# Reading a minibinder's interface with adenosylcobinamide kinase

The surface this binder covers on adenosylcobinamide kinase from Clostridia centers on a helix, with charged side chains toward one end and small, uncharged ones toward the other. A loop and stretches of strand lie alongside it. The binder is a helical protein of 83 residues that faces this surface with its first two helices.

Target sequence: MILVTGGSSQGKREFVRQYLGEQDADGFVWTEGEKASWEEFMDGRFCRDFQLFVRRVMEGSAGPSCRERKGLSTDQILEQLLEELLAGPKNRVLVTDEIGCGIVPAEAFERLYREETGRLCCRIAGEAEEVWRVCCGAGMRIK

Starting binder sequence: SGLRQYFTNYAREPVADLEELGAELRAKKKAGTATPEEEAEFEGAHKRITDLIKEFRDAGSISEAVYLELRKRLRAAQDALDQ

A model of the two together, with the target as the first chain:
């Protein structure tokens, strides 16, 4: 798996398409963290807005099936997220925005969201073969 | 490495948030307006952030020096409230 990070609107999508994507234009499809179901995201090869998918999971608007959620805490669901994500496509490219840099969140949820997203990204970066940071359209390999 | 620099920011920001939360709570305690819910929020956040930076250190995502800096700041924030 390849993890691609960077600030919002830094050209991460175009970087992936140009340098990490396959040549088959008809086969290149983004799985979008803002809209994808749990199943769609876990099966996606090119996944973007991972931070928004995490947010939706923490808010309860995305998650495993209702039967699988029964009796699970948010922490347990996030652990399952990580396990299924890492068990998915071996050639996955996962794109995430950097969140919370230099901003003090006013709400408890926003603080927790930043902490949990950071924890997930730390674990993903440990398992990823490559980690990239994209700034102003330029990718720098940091792993 | 660039990976360590990346996660150092993810580690420092929650600690800074807790320090601000602690300063606000200290002011409310002095004014007699602090609630048990606000105290519990600080205690929960302190525990979560302590565990977070331990995970980052154990994964190699922050240096031992950064870890020790953040542990000292976390302790100081708690001590300021226990006065």
């Amino acid at each position: 798996m390849i993890l691609v990070t960077g600030g919002s609107s830094q050209g991460k999508r175009e970087f992936v398409r140009q340098y990490l994507g396959e040549q088959d234009a008809d086969g290149f499809v983004w799985t979008e963290g803002e809209k994808a179901s749990w199943e769609e995201f876990m099966d996606g090869r090119f996944c973007r807005d991972f931070q928004l998918f995490v947010r939706r999971v923490m808010e309860g608007s995305a998650g495993p099936s209702c039967r699988e959620r029964k009796g699970l805490s948010t922490d347990q669901i996030l652990e399952q997220l990580l396990e299924e994500l890492l068990a998915g496509p071996k050639n996955r490219v996962l794109v995430t925005d950097e969140i919370g840099c230099g901003i003090v969140p006013a709400e408890a949820f926003e603080r927790l969201y930043r902490e949990e997203t950071g924890r997930l990204c730390c674990r993903i970066a440990g398992e990823a073969e490559e980690v990239w940071r994209v700034c102003c359209g330029a990718g720098m390999r940091i792993k | 490495s660039g990976l360590r620099q990346y996660f150092t920011n993810y580690a420092r920001e929650p600690v800074a948030d807790l320090e601000e939360l602690g300063a606000e709570l200290r002011a409310k305690k002095k004014a007699g307006t602090a609630t048990p819910e606000e105290e519990a929020e600080f205690e929960g956040a302190h525990k979560r952030i302590t565990d977070l930076i331990k995970e980052f250190r154990d994964a190699g995502s922050i240096s031992e020096a950064v870890y020790l800096e953040l542990r000292k700041r976390l302790r100081a924030a708690q001590d300021a409230l226990d006065q």

Every structure and outcome here comes from computation, and none from an experiment. Each trial edits the reference, meaning the best design so far, and is compared with it. The starting design is the first reference.

## 1. L3I

Does the branching of a side chain matter at the start of helix 1? L3I is predicted to be harmless, with no real gain, and the reference stays. The binder's Leu3 rests against target Val131 and Ile142. Isoleucine, equally large and nonpolar, keeps both partners and also reaches Lys143.

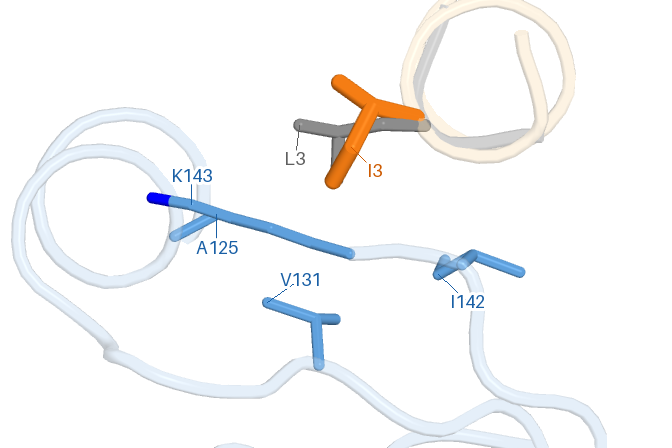
L3I, with the old side chain in gray, the new one in orange, and target Ala125, Val131, Ile142 and Lys143 in blue. In every panel, a dashed line is a polar contact in that particular model; a bond that most other predictions lack is treated as absent in the text.

## 2. Y6F

What happens when Y6F removes a hydroxyl from helix 1? Computed binding holds level, and the edit is not kept. Phenylalanine lies against target Thr5 and Glu98 just as the binder's Tyr6 does, suggesting that the ring supplies the useful contact.

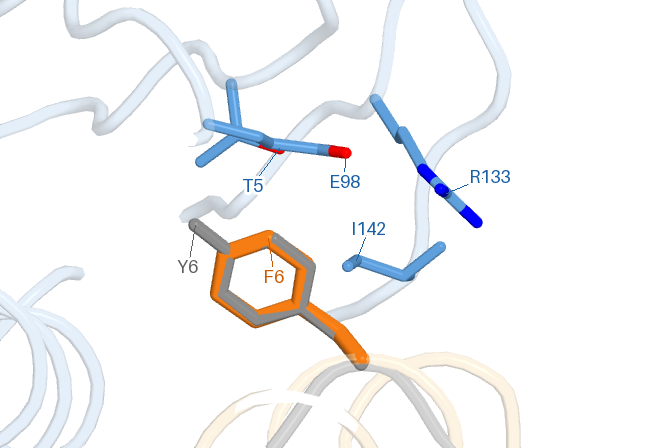
Y6F beside target Thr5, Glu98, Arg133 and Ile142.

## 3. D51Q

How does the design respond when D51Q neutralizes an acid on helix 2? It is predicted to bind worse. The binder's Asp51 has no consistent partner on the target, yet the variant cannot be placed reliably. The contacts do not explain this result.

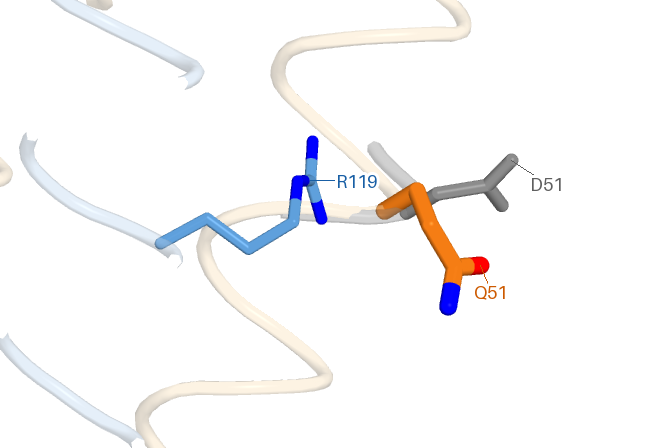
D51Q shown with target Arg119.

## 4. R48Y and E55W

Can aromatic rings stand in for two charges on helix 2? R48Y with E55W is computed to be unfavorable. In the reference, binder Arg48 touches target Leu112 and forms a salt bridge with Glu115, while binder Glu55 pairs with target Arg119. Neither ring can make a salt bridge, which may be why the variant's placement becomes uncertain. The trial does not separate the two edits.

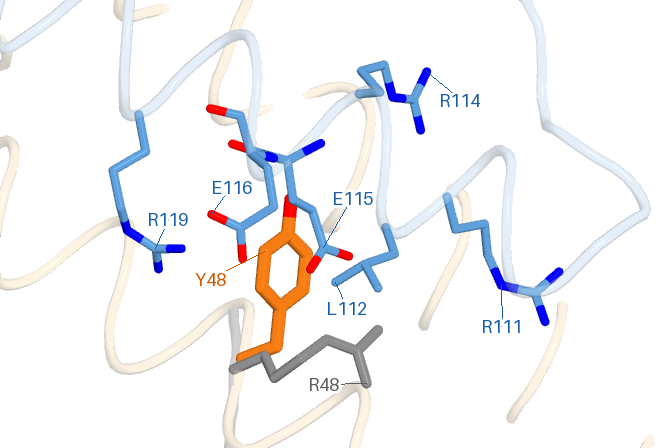
R48Y overlaid on the reference pose, near target Leu112, Glu115 and Arg119.

## 5. E13Q and L52M

What comes of pairing E13Q on helix 1 with L52M on helix 2? Computed binding goes up sharply, and this variant becomes the reference.

Like the glutamate before it, binder Gln13 only grazes the target loop around Gly100 and Cys101. Binder Met52 lies against target Glu115 and Arg119, as leucine does. Elsewhere, binder Leu3 gains a backbone-to-backbone hydrogen bond with target Ile142 and a contact with Lys143. Binder Tyr6 reaches target Arg133, while binder Tyr10 loses its hydrogen bond to the backbone of target Ile99. Removing a charge near the loop or adding a flexible methionine may let the helices settle better, but neither edit can be credited alone.

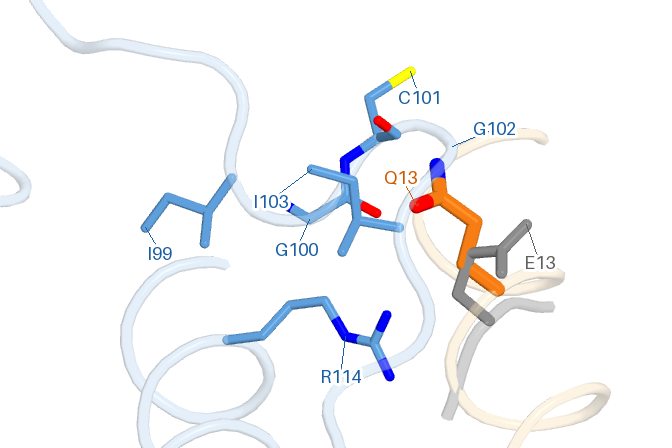
E13Q beside target residues Ile99 to Ile103 and Arg114.

## 6. R48W and F56S

Suppose helix 2 gains a ring through R48W and gives one up through F56S: what follows? The pair is predicted to be very harmful, leaving no dependable bound arrangement. Binder Arg48 can no longer pair with target Glu115, and serine is too small to cover target Gly118 and Cys122 as binder Phe56 does. Either loss could be responsible.

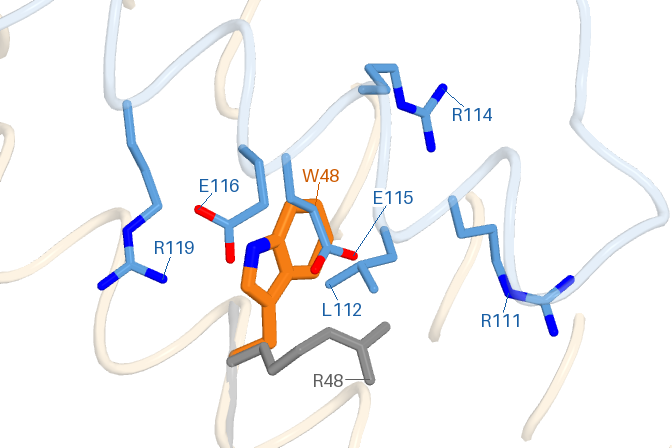
R48W overlaid on the reference pose, with target Leu112, Glu115 and Glu116.

## 7. F56W

Is there room for a larger ring at binder position 56? F56W is expected to give a weaker binder. Tryptophan keeps the contact with target Cys122 but loses Gly118. Glycine leaves a shallow spot on a helix, which may suit phenylalanine's smaller ring. Contacts on helix 1 change too: binder Leu3 stops leaning on target Val131 and Ile142, and binder Tyr6 trades target Glu98 for Cys121, Cys122 and Ala125.

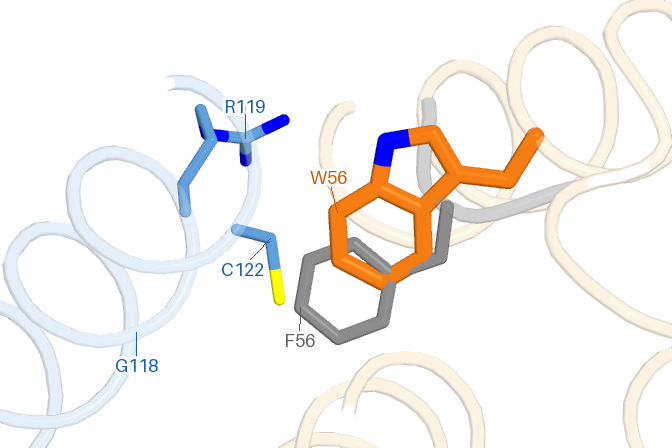
F56W with target Gly118, Arg119 and Cys122.

## 8. P14H

What does P14H do in helix 1? Computed binding goes down steeply. The binder's Pro14 sits against target Arg114, whereas the histidine variant has no trustworthy placement. A flat, polar ring on a short stem may fit this spot poorly, though there are no new contacts to confirm it.

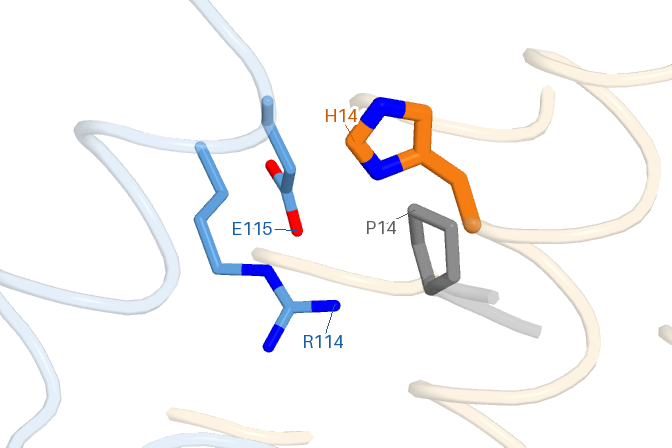
P14H next to target Arg114 and Glu115.

## 9. E20Q and F56W

Does F56W behave differently alongside E20Q on helix 1? The combination is also predicted to bind worse than the reference. Binder Gln20 reaches target Val104, where Glu20 has no lasting contact. However, binder Trp56 again loses target Gly118, and helix 1 rearranges as in trial 7, so the added contact apparently fails to offset the tryptophan.

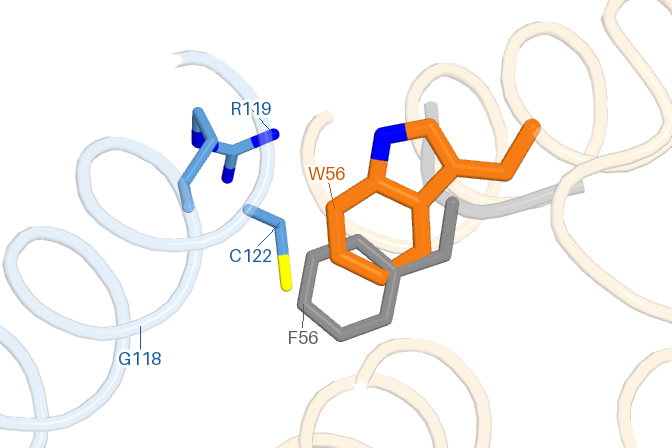
F56W in the double variant, with target Gly118, Arg119 and Cys122.

## 10. D17N and M52Q

How do two amides, D17N on helix 1 and M52Q on helix 2, suit the interface? Together they are computed to be highly unfavorable. Binder Asn17 still touches target Val104 but lacks aspartate's salt bridge to Arg114. Binder Gln52 gains a hydrogen bond to target Arg119 but loses methionine's contact with Glu115, and the binder shifts. The missing charge and the more polar side chain at position 52 are both plausible causes.

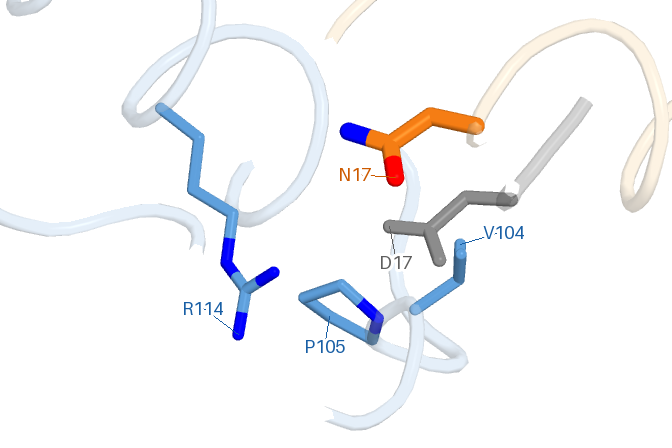
D17N near target Val104, Pro105 and Arg114.

## 11. F7M

Can a flexible chain do the work of a ring on helix 1? F7M is predicted to be harmful. The binder's Phe7 covers target Cys121, Cys122 and Ala125, while methionine misses Cys121. Binder Tyr10 now touches both cysteines, but a broad, rigid ring at position 7 seems to suit this patch of small side chains better.

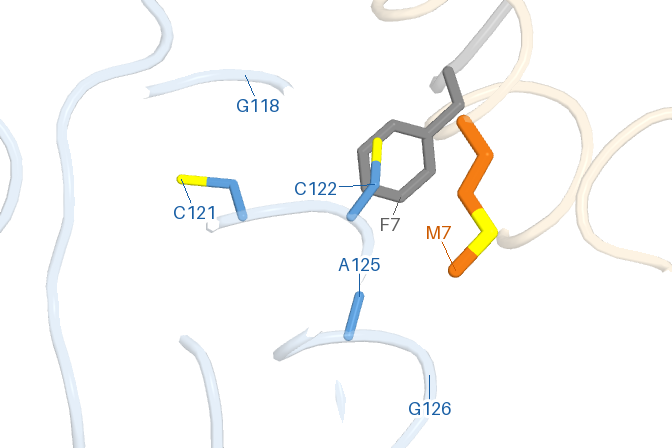
F7M facing target Cys121, Cys122 and Ala125.

## 12. E55I and D79R

What if two acids are replaced, through E55I on helix 2 and D79R on helix 3? The pair is predicted to be harmless but no improvement, so the reference stands. Binder Ile55 rests against target Arg119 in place of glutamate's salt bridge, and position 79 makes no regular target contact in either form. That bridge appears dispensable here, perhaps because nonpolar contact compensates.

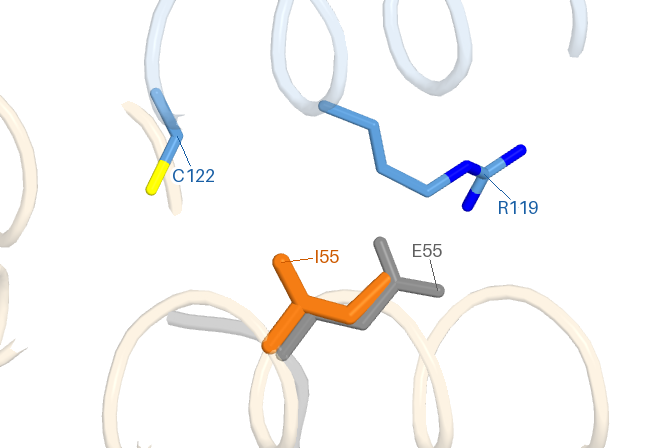
E55I beside target Arg119 and Cys122.

## 13. L3R and Q13D

How does helix 1 take the two new charges of L3R and Q13D? The variant is expected to be a weaker binder, and it adopts a different pose. Binder Arg3 keeps none of leucine's contacts with target Val131, Ile142 and Lys143, including the backbone hydrogen bond. Binder Asp13 loses glutamine's light touch on the target loop. Charge may be unwelcome at either position, but the trial cannot say which.

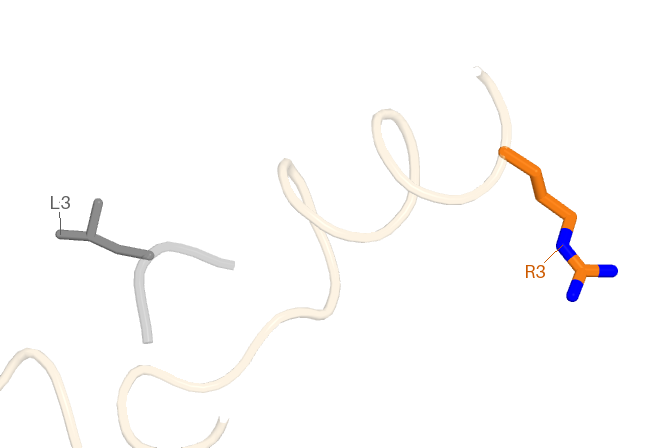
L3R with the old binder overlaid on the new pose, and no target residue near enough to draw.

## 14. E41Y and E55W

Aromatic rings can stack against arginine, so how do E41Y and E55W fare on helix 2? The design is predicted to bind far worse, and its position on the target is unresolved. The edits remove the salt bridges from binder Glu41 to target Arg111 and from binder Glu55 to target Arg119. Since trial 12 tolerates losing the latter, suspicion falls on the loss of Glu41 or the bulk of Trp55.

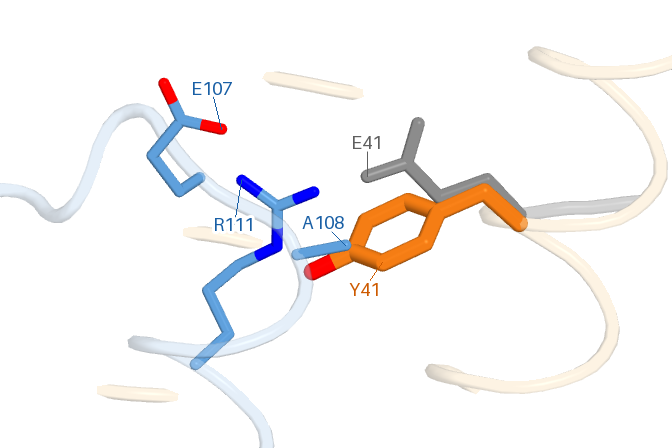
E41Y overlaid on the reference pose, with target Glu107, Ala108 and Arg111.

## 15. P14R

What happens when P14R puts a positive charge beside target Arg114? The edit is predicted to be very helpful, and the variant becomes the reference.

Where proline simply touches Arg114, binder Arg14 forms a hydrogen bond to the backbone of target Gly100 and lies along Glu115. These gains seem to outweigh the nearby like charge, and arginine's reach and flexibility may explain why it differs from histidine. Binder Tyr10 also gains a hydrogen bond to the backbone of target Glu115, and binder Tyr6 moves from target Glu98 to Cys122 and Ala125. Binder Leu3 loses its packing against target Val131 and Ile142. Several unfavorable variants share those losses, so that rearrangement alone is a poor guide to the outcome.

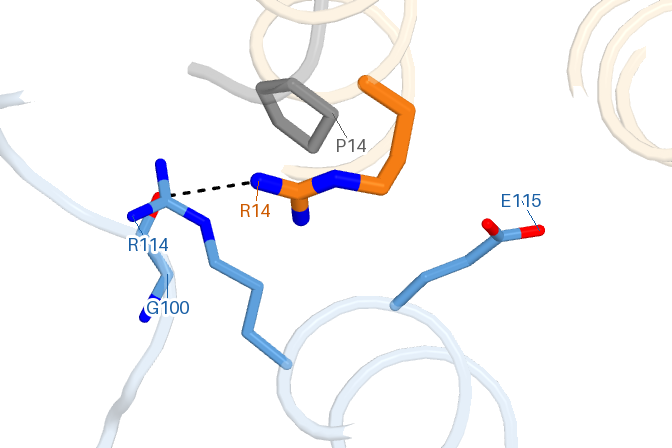
P14R among target Gly100, Arg114 and Glu115.

## 16. R48Y

With binder Arg14 now beside target Glu115, what does R48Y do alone? Computed binding drops a long way, and no reliable complex emerges. The edit removes the salt bridge between binder Arg48 and target Glu115. With no second edit involved, this is the clearest sign that the position needs arginine, probably for its charge and reach.

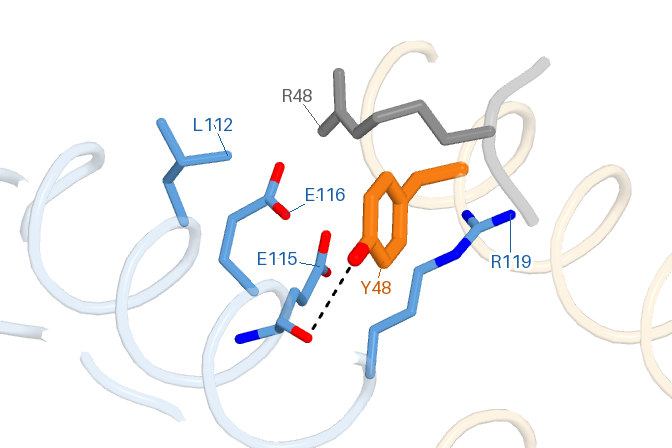
R48Y with target Leu112, Glu115, Glu116 and Arg119.

## 17. E41F and R48T

Does a small side chain from R48T, combined with a ring from E41F, suit helix 2? The pair is computed to be strongly unfavorable, with the binder's placement left in doubt. Both salt bridges, to target Arg111 and Glu115, become impossible. The effects cannot be separated, but the result agrees with every other replacement of binder Glu41 or Arg48.

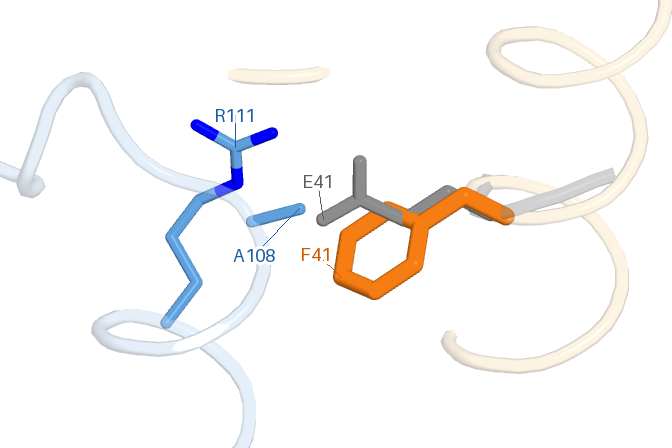
E41F overlaid on the reference pose, beside target Ala108 and Arg111.

## What this target wants from a binder

The best design of the series is the reference from trial 15. It carries E13Q, P14R and L52M and is predicted to bind far better than the starting design.

Final binder sequence: SGLRQYFTNYARQRVADLEELGAELRAKKKAGTATPEEEAEFEGAHKRITDMIKEFRDAGSISEAVYLELRKRLRAAQDALDQ

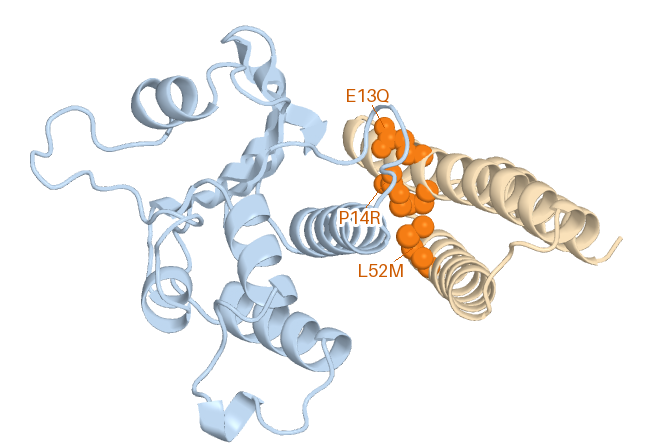
The final complex, with the target in pale blue, the binder in pale orange, and the side chains changed by E13Q, P14R and L52M as orange spheres.

Along the charged part of the target helix, the predictions favor complementary charges: binder Arg48 against target Glu115, binder Glu41 against target Arg111, and binder Asp17 against target Arg114. Of these, only Arg48 is tested alone. At binder position 14 they favor arginine, which is long enough to donate a hydrogen bond to the target loop. Gln13 and Met52 are favored as a pair, although neither is among the final design's main contacts.

Around target Cys122, the predictions favor aromatic rings, with phenylalanine at binder positions 7 and 56. Binder Tyr10, never edited, adds packing and hydrogen bonds to the target helix's backbone. On earlier references, position 3 accepts leucine or isoleucine, position 6 tyrosine or phenylalanine, and position 55 isoleucine alongside D79R.

The predictions argue against histidine at binder position 14, methionine at 7, tryptophan at 56 and glutamine at 51. They also disfavor the tested combinations that add charges at 3 and 13, put tryptophan at 55, or remove the charge from 17, 41 or 48.